The binder covers a largely helical face of the ribosomal processing cysteine protease Prp from Tissierellia, where greasy side chains are interspersed with polar ones. It is a 94-residue minibinder that meets this surface mainly through its second and third helices. Every structure and outcome here is computed, so each verdict on binding is a prediction rather than a measurement.

Target sequence: MTDIYIFKKKDLYYGFEMDGHADFSKENDILCASLSILSMNTPNSIEKICSIDSKDLNLEVRDGYLKMMIDIEKFDETKIRDIQTIIKTFEVGIISLKEVYNKYIEIYYKEV

Starting binder: DGSGDDDDDDEEFEEKLETFVENAERLLRLLRELEKAEEDGDDEDEIEELREEASEAAVAFALSITAALISIAKSGDEDLLREFLRAYKAFMIQ

Here is the predicted structure of the unmutated complex.
Amino acid sequence: MTDIYIFKKKDLYYGFEMDGHADFSKENDILCASLSILSMNTPNSIEKICSIDSKDLNLEVRDGYLKMMIDIEKFDETKIRDIQTIIKTFEVGIISLKEVYNKYIEIYYKEV
Amino acid sequence: DGSGDDDDDDEEFEEKLETFVENAERLLRLLRELEKAEEDGDDEDEIEELREEASEAAVAFALSITAALISIAKSGDEDLLREFLRAYKAFMIQ
């Protein structure tokens, strides 16, 4: 079971948290790799596209866990818009994976 | 000897992988063009247009990752996963 929290306030996306329970059987190896790729691509894309310093992503990374939280209000309108689009694209990816791995992924929305 | 569902899965993945590679190459090109335009002190309107193109390319890139991963998930074929991971890793190193 992997729990994914998407952090929002007034329709604005601030980040996400992915917390996986370490029950990766052989049949879940594809799921584990898929979640790792999607979750890591999001902060990497924000850093490269939006030219945001990695320290401003507030990343926490460890085995089966990733959290990104961005204080978006410190950036200009163009950067905020791009950050929103990239996090929403992550959300689309996770929702799509959940349609295939329904019993292994839960998505929660959390106000910040 | 007969064709089967497995052949259709590999063909679907190959299409998604091709799309991913095309999107990855486009994104890398736009990021390099954006970096060069900023270094050269190009016109701000031109830089903004490159940023918009790079942002659109980033979305297409991320969606093609999702599409490839979904095709792999439907097949359950770990060899396809390894092939995709090699391609993904090659682009992320750049």

Each candidate makes substitutions in the baseline, the best binder so far.

## Two tyrosines

Binder Ala73 rests on target Tyr101, and binder Leu81 on target Ile30 and Ala33. Do Ala73 to Tyr and Leu81 to Tyr make the predicted grip firmer?

No, far weaker. The model finds no convincing placement for the binder. Crowding by either ring is plausible, but there are no reliable contacts to check.

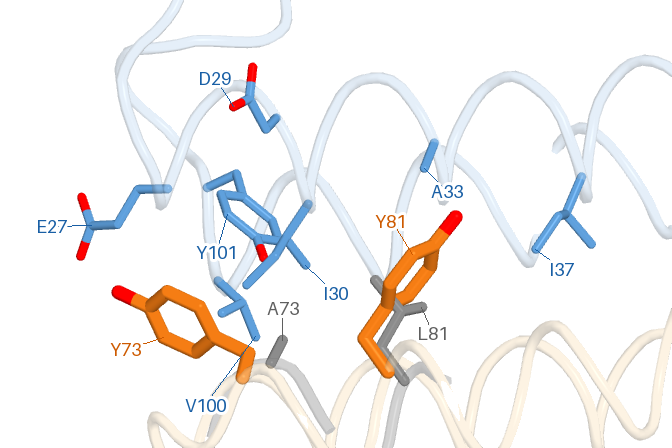
Ala73 to Tyr and Leu81 to Tyr near target Ile30, Ala33 and Tyr101, with old side chains gray, new ones orange and target residues blue. Only one of the repeated predictions is pictured each time, with dashes for its possible hydrogen bonds; some don't hold up in repeat predictions, and the text doesn't count them.

## Lysine at 17

Leu17, in the binder's first helix, has no lasting contact with the target. Is Leu17 to Lys a gain-of-affinity substitution?

No, predicted affinity is essentially unchanged. Lysine also stays clear of the target, which probably explains the indifference.

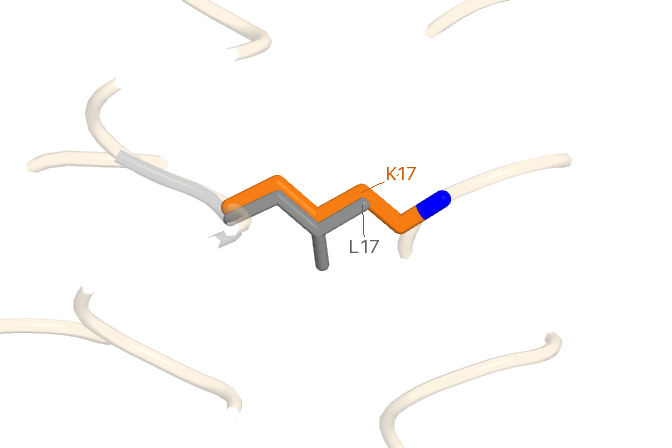
Leu17 to Lys, with no target residue close enough to draw.

## Leucine at 58

Binder Ala58 sits against target Ile49. Does Ala58 to Leu improve binding?

No, the prediction is roughly neutral. Leucine keeps Ile49 and reaches target Ile86, so there seems to be room here, but little reward for filling it.

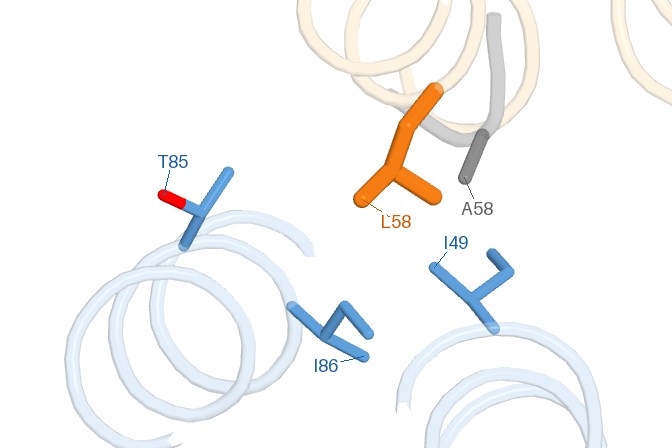
Ala58 to Leu beside target Ile49, Thr85 and Ile86.

## Positions 27 and 72

Binder Leu27 makes no consistent target contact, while binder Ile72 leans on target Ile30. Would ordering Leu27 to Tyr with Ile72 to Leu give me a better binder?

No, a worse one is predicted. Tyrosine hydrogen-bonds to target Ser45 and meets Ile49, but leucine only grazes Ile30, and binder Glu78 loses that residue too. Looser packing there may outweigh the new bond.

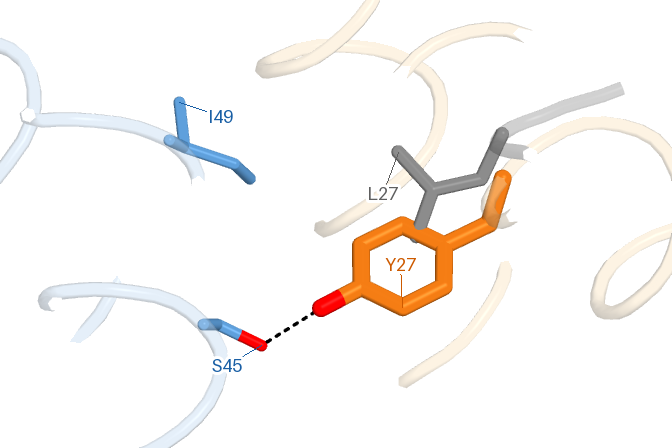
Leu27 to Tyr near target Ser45 and Ile49.

## Positions 62 and 92

Binder Ala62 lies on target Thr89, and binder Met92 brushes target Asn44 and Lys48. Do Ala62 to Thr and Met92 to Tyr hold the target more firmly?

No, less firmly in the model. Both new side chains hydrogen-bond to target Asn41, while binder Ile65 loses its contact with it. The bonds may not repay the cost of taking polar groups out of water.

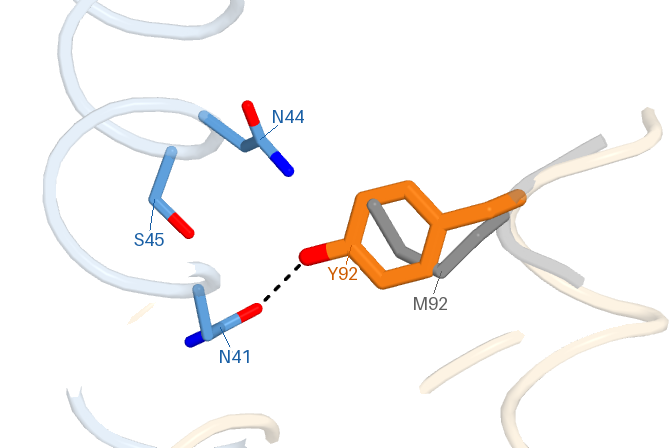
Met92 to Tyr near target Asn41, Asn44 and Ser45.

## Histidine at 62

Binder Ala62 still rests on target Thr89. Does Ala62 to His raise affinity?

No, computed affinity stays about level. Histidine hydrogen-bonds to target Asn41, Ser45 and Thr89, while binder Ile65 again loses Asn41. This polar patch accommodates a ring, but the gains and costs seem to cancel.

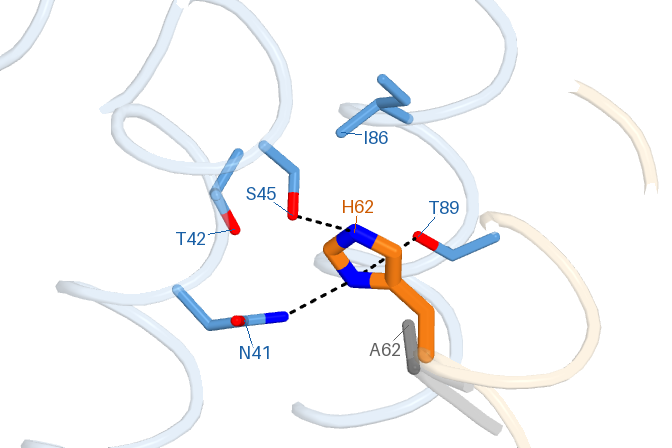
Ala62 to His among target Asn41, Ser45 and Thr89.

## Tyrosine at 66

Binder Thr66 sits over target Gly93. Does Thr66 to Tyr improve binding?

No, predicted binding is much worse, although tyrosine adds contact with target Leu38 and Thr89 and hydrogen-bonds to the Thr89 backbone. Glycine lets a neighboring helix come very close, and a large ring probably disturbs that fit.

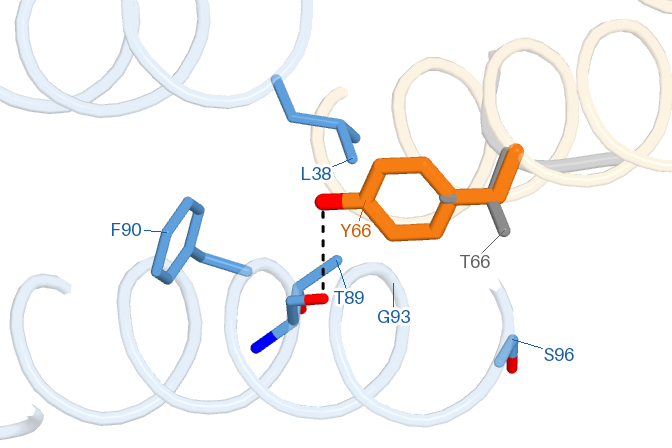
Thr66 to Tyr near target Leu38, Thr89 and Gly93.

## Positions 63 and 65

Binder Leu63 touches target Thr89, and binder Ile65 touches target Asn41. Would Leu63 to Thr with Ile65 to Tyr make a better binder?

No, a far worse one by prediction. Tyrosine reaches target Ile37 and Leu38 and hydrogen-bonds to Asn41, but threonine lets go of Thr89. Lost packing, added bulk or both could be responsible.

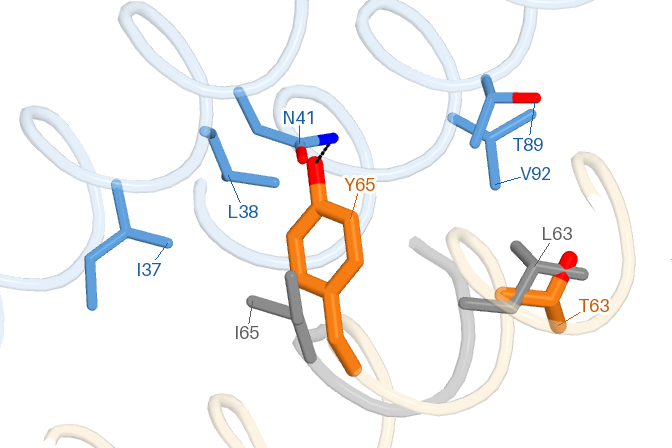
Leu63 to Thr and Ile65 to Tyr near target Ile37, Leu38, Asn41 and Thr89.

## Arginine at 38

Glu38, in the binder's first helix, has no stable target partner. Does Glu38 to Arg tighten the hold?

Yes, the modelled hold is firmer, and this becomes the baseline. Arginine hydrogen-bonds to Ser51 in a target loop. Its long side chain likely adds an anchor at the rim without crowding the center.

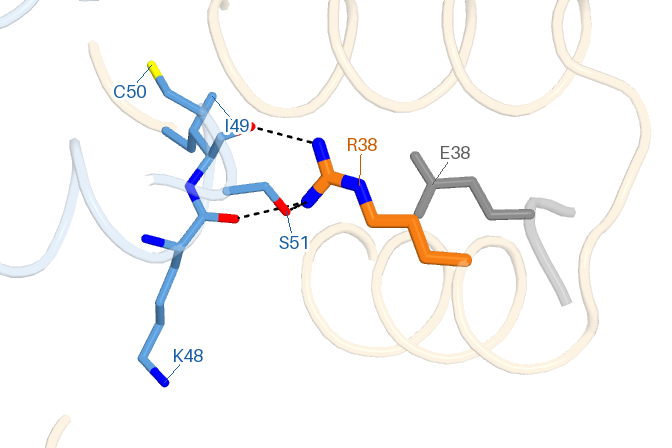
Glu38 to Arg near target Lys48, Ile49 and Ser51.

## Positions 55 and 73

Binder Ser55 hydrogen-bonds to target Asp82, and binder Ala73 now meets target Val100 and Tyr101. Are Ser55 to Ala and Ala73 to Ile a gain for affinity?

No, predicted affinity falls sharply. Alanine cannot make the hydrogen bond. Isoleucine keeps both partners, but binder Leu69 loses target Leu38 and binder Ile70 loses target Leu97. The missing bond may matter, or the extra bulk may lift the helix.

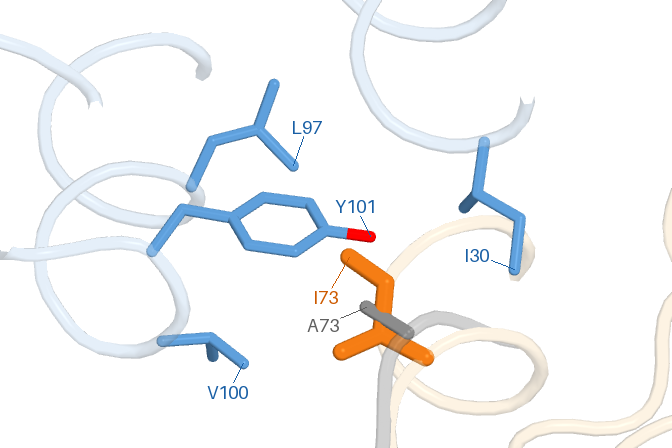
Ala73 to Ile near target Leu97, Val100 and Tyr101.

## Positions 70 and 91

Binder Ile70 covers target Ser96, Leu97 and Val100, while binder Phe91 has no regular partner. Does Ile70 to Leu with Phe91 to Tyr improve binding?

Yes, binding is predicted to improve, and both join the baseline. Leucine keeps only Ser96 and tyrosine makes no lasting contact, so the contacts don't explain the gain. Leucine's greater preference for helices might contribute.

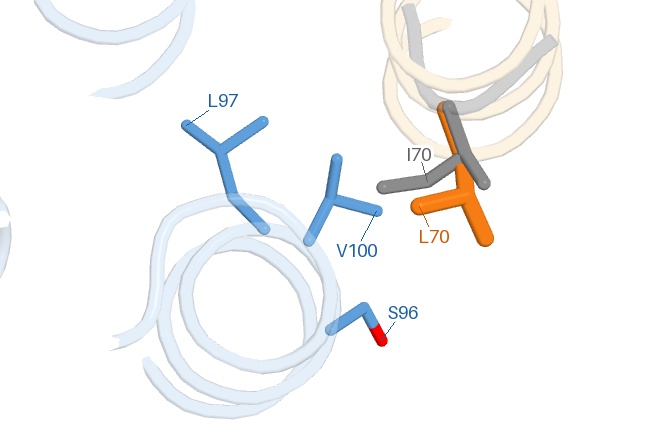
Ile70 to Leu beside target Ser96, Leu97 and Val100.

## Positions 31 and 61

Binder Leu31 now lies against target Lys48, and binder Phe61 against target Asn41. Would ordering Leu31 to Val with Phe61 to Asn give me a better binder?

Yes, the model expects one, and both are carried forward. Valine keeps Lys48, asparagine has no steady partner, and binder Arg38 gains a hydrogen bond to the backbone of target Ile49. Smaller side chains may let the first helix settle closer.

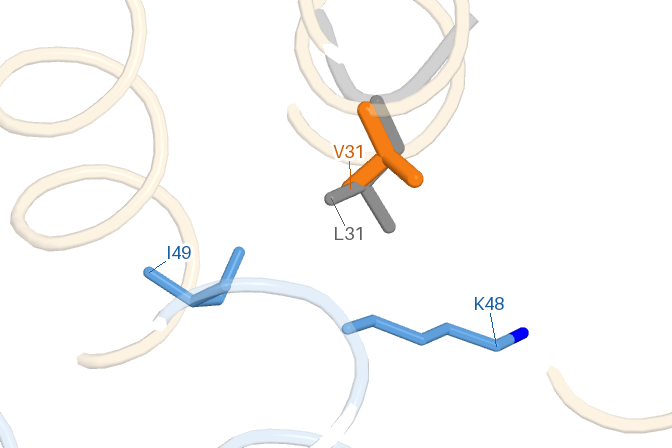
Leu31 to Val beside target Lys48 and Ile49.

## Positions 85 and 88

Binder Leu85 by now only skims target Ile37, while binder Tyr88 presses against it. Do Leu85 to Glu and Tyr88 to Phe bind the target more firmly?

Yes, more firmly in the prediction, and both enter the baseline. Glutamate stays peripheral, and phenylalanine covers target Ile37 and Asn41. Binder Ile65, Tyr91 and Met92 pick up target Asn41, Lys48 and Met40 respectively, though Arg38 loses its backbone bond. The third helix may sit better without the hydroxyl, but the substitutions are not tested separately.

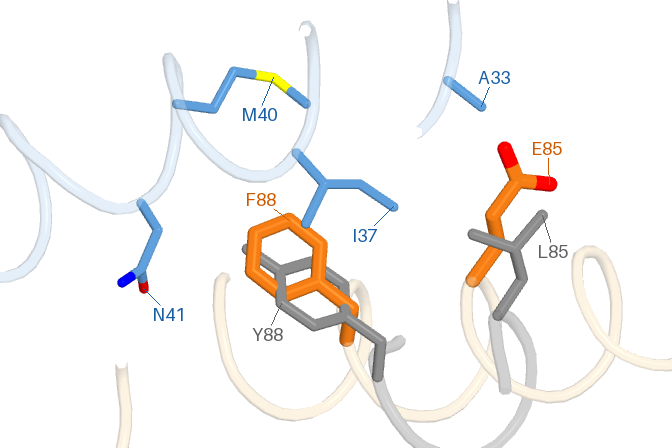
Leu85 to Glu and Tyr88 to Phe near target Ala33, Ile37 and Asn41.

## Positions 88 and 91

Binder Phe88 spans target Ile37 and Asn41, and binder Tyr91 rests on target Lys48. Do Phe88 to Met and Tyr91 to Leu increase affinity?

No, they reduce predicted affinity. Methionine keeps only Ile37, leucine loses Lys48, and binder Met92 comes away from target Met40 and Asn44. The broad rings probably help seat this helix.

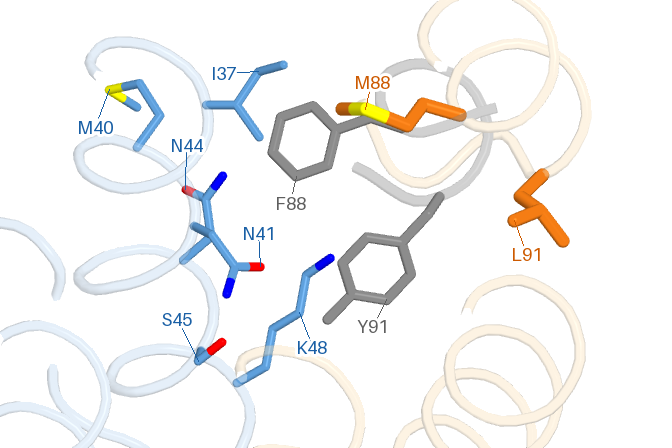
Phe88 to Met and Tyr91 to Leu near target Ile37, Asn41 and Lys48.

## Two positive charges

Binder Ala62 touches target Thr89, and binder Leu70 now touches target Ser96 and Leu97. Does Ala62 to Lys with Leu70 to Arg improve binding?

No, modelled binding is far worse. Lysine hydrogen-bonds to target Asn41 and Thr42, and arginine forms a salt bridge with target Glu99. However, the bond from binder Ser55 to target Asp82 disappears, as does packing on target Ile49 by Ala58 and on target Leu38 by Leu69. Burying long, charged side chains likely disrupts the second helix's fit.

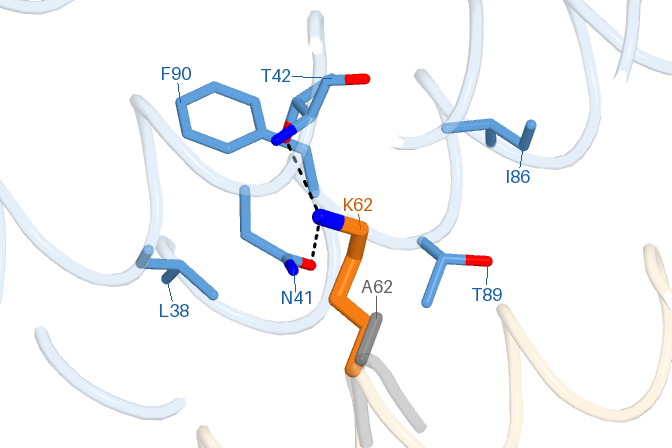
Ala62 to Lys near target Asn41, Thr42 and Thr89.

## Positions 61 and 70

Binder Asn61 lightly touches target Asn41, and binder Leu70 lies on target Ser96 and Leu97. Would Asn61 to Asp with Leu70 to Phe make a better binder?

No, it is predicted to be worse. Aspartate still only grazes Asn41, phenylalanine trades Leu97 for target Val100, and binder Tyr91 and Met92 lose target Lys48 and Met40. Either the ring or the charge may shift the binder.

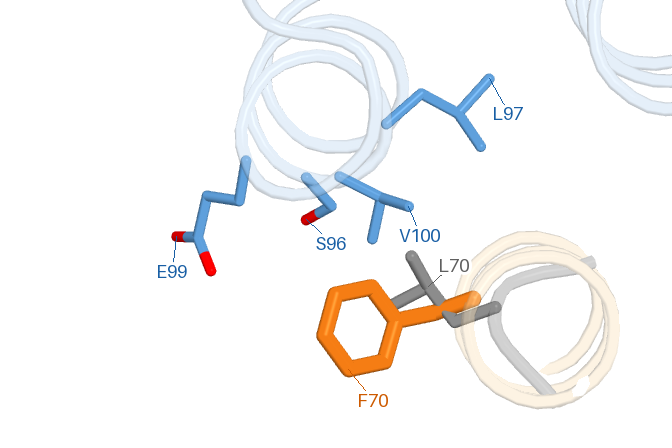
Leu70 to Phe near target Ser96, Leu97 and Val100.

## What this target wants

The best design is predicted to bind far better than the start, with a confidently modelled interface. It carries Leu31 to Val, Glu38 to Arg, Phe61 to Asn, Ile70 to Leu, Leu85 to Glu, Tyr88 to Phe and Phe91 to Tyr.

Final binder: DGSGDDDDDDEEFEEKLETFVENAERLLRLVRELEKAREDGDDEDEIEELREEASEAAVANALSITAALLSIAKSGDEDLLREFERAFKAYMIQ

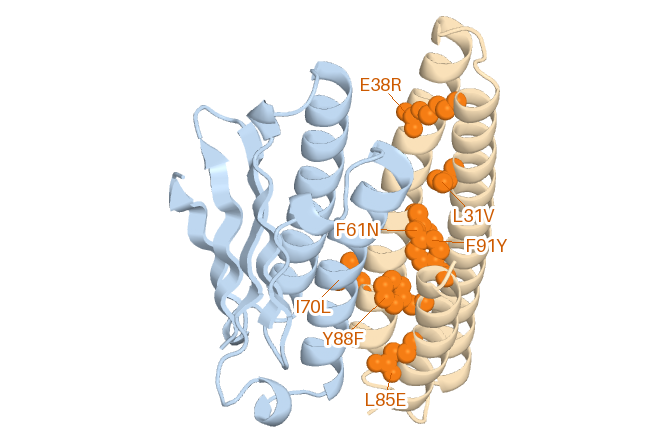
The final complex, with the target pale blue, the binder pale orange and side chains that differ from the start as orange spheres.

The predictions favor a close-fitting second helix, with compact Thr66 over target Gly93 and small Ala73 against target Tyr101. Aliphatic side chains fill out the fit: binder Leu63 on target Thr89, Ile65 on Asn41, Leu69 on Leu38, Leu70 on Leu97, and Ile72 and Leu81 on Ile30. Binder positions 58 and 62 tolerate leucine and histidine respectively, without benefit.

On the third helix, they favor rings, with binder Phe84 and Phe88 on target Ile37 and Tyr91 on target Lys48. The preferred polar anchors lie toward the edge, where binder Arg38 reaches target Ser51, and binder Ser55 and Arg51 hold target Asp82. Among the gains, only Arg38 is tested alone.

The predictions argue against a large ring at binder position 66 and, from paired substitutions only, against bulk at 73 or long positive side chains at 62 and 70. Extra hydrogen bonds in the middle of this interface bring no predicted gain, so preserving the snug helical fit comes first.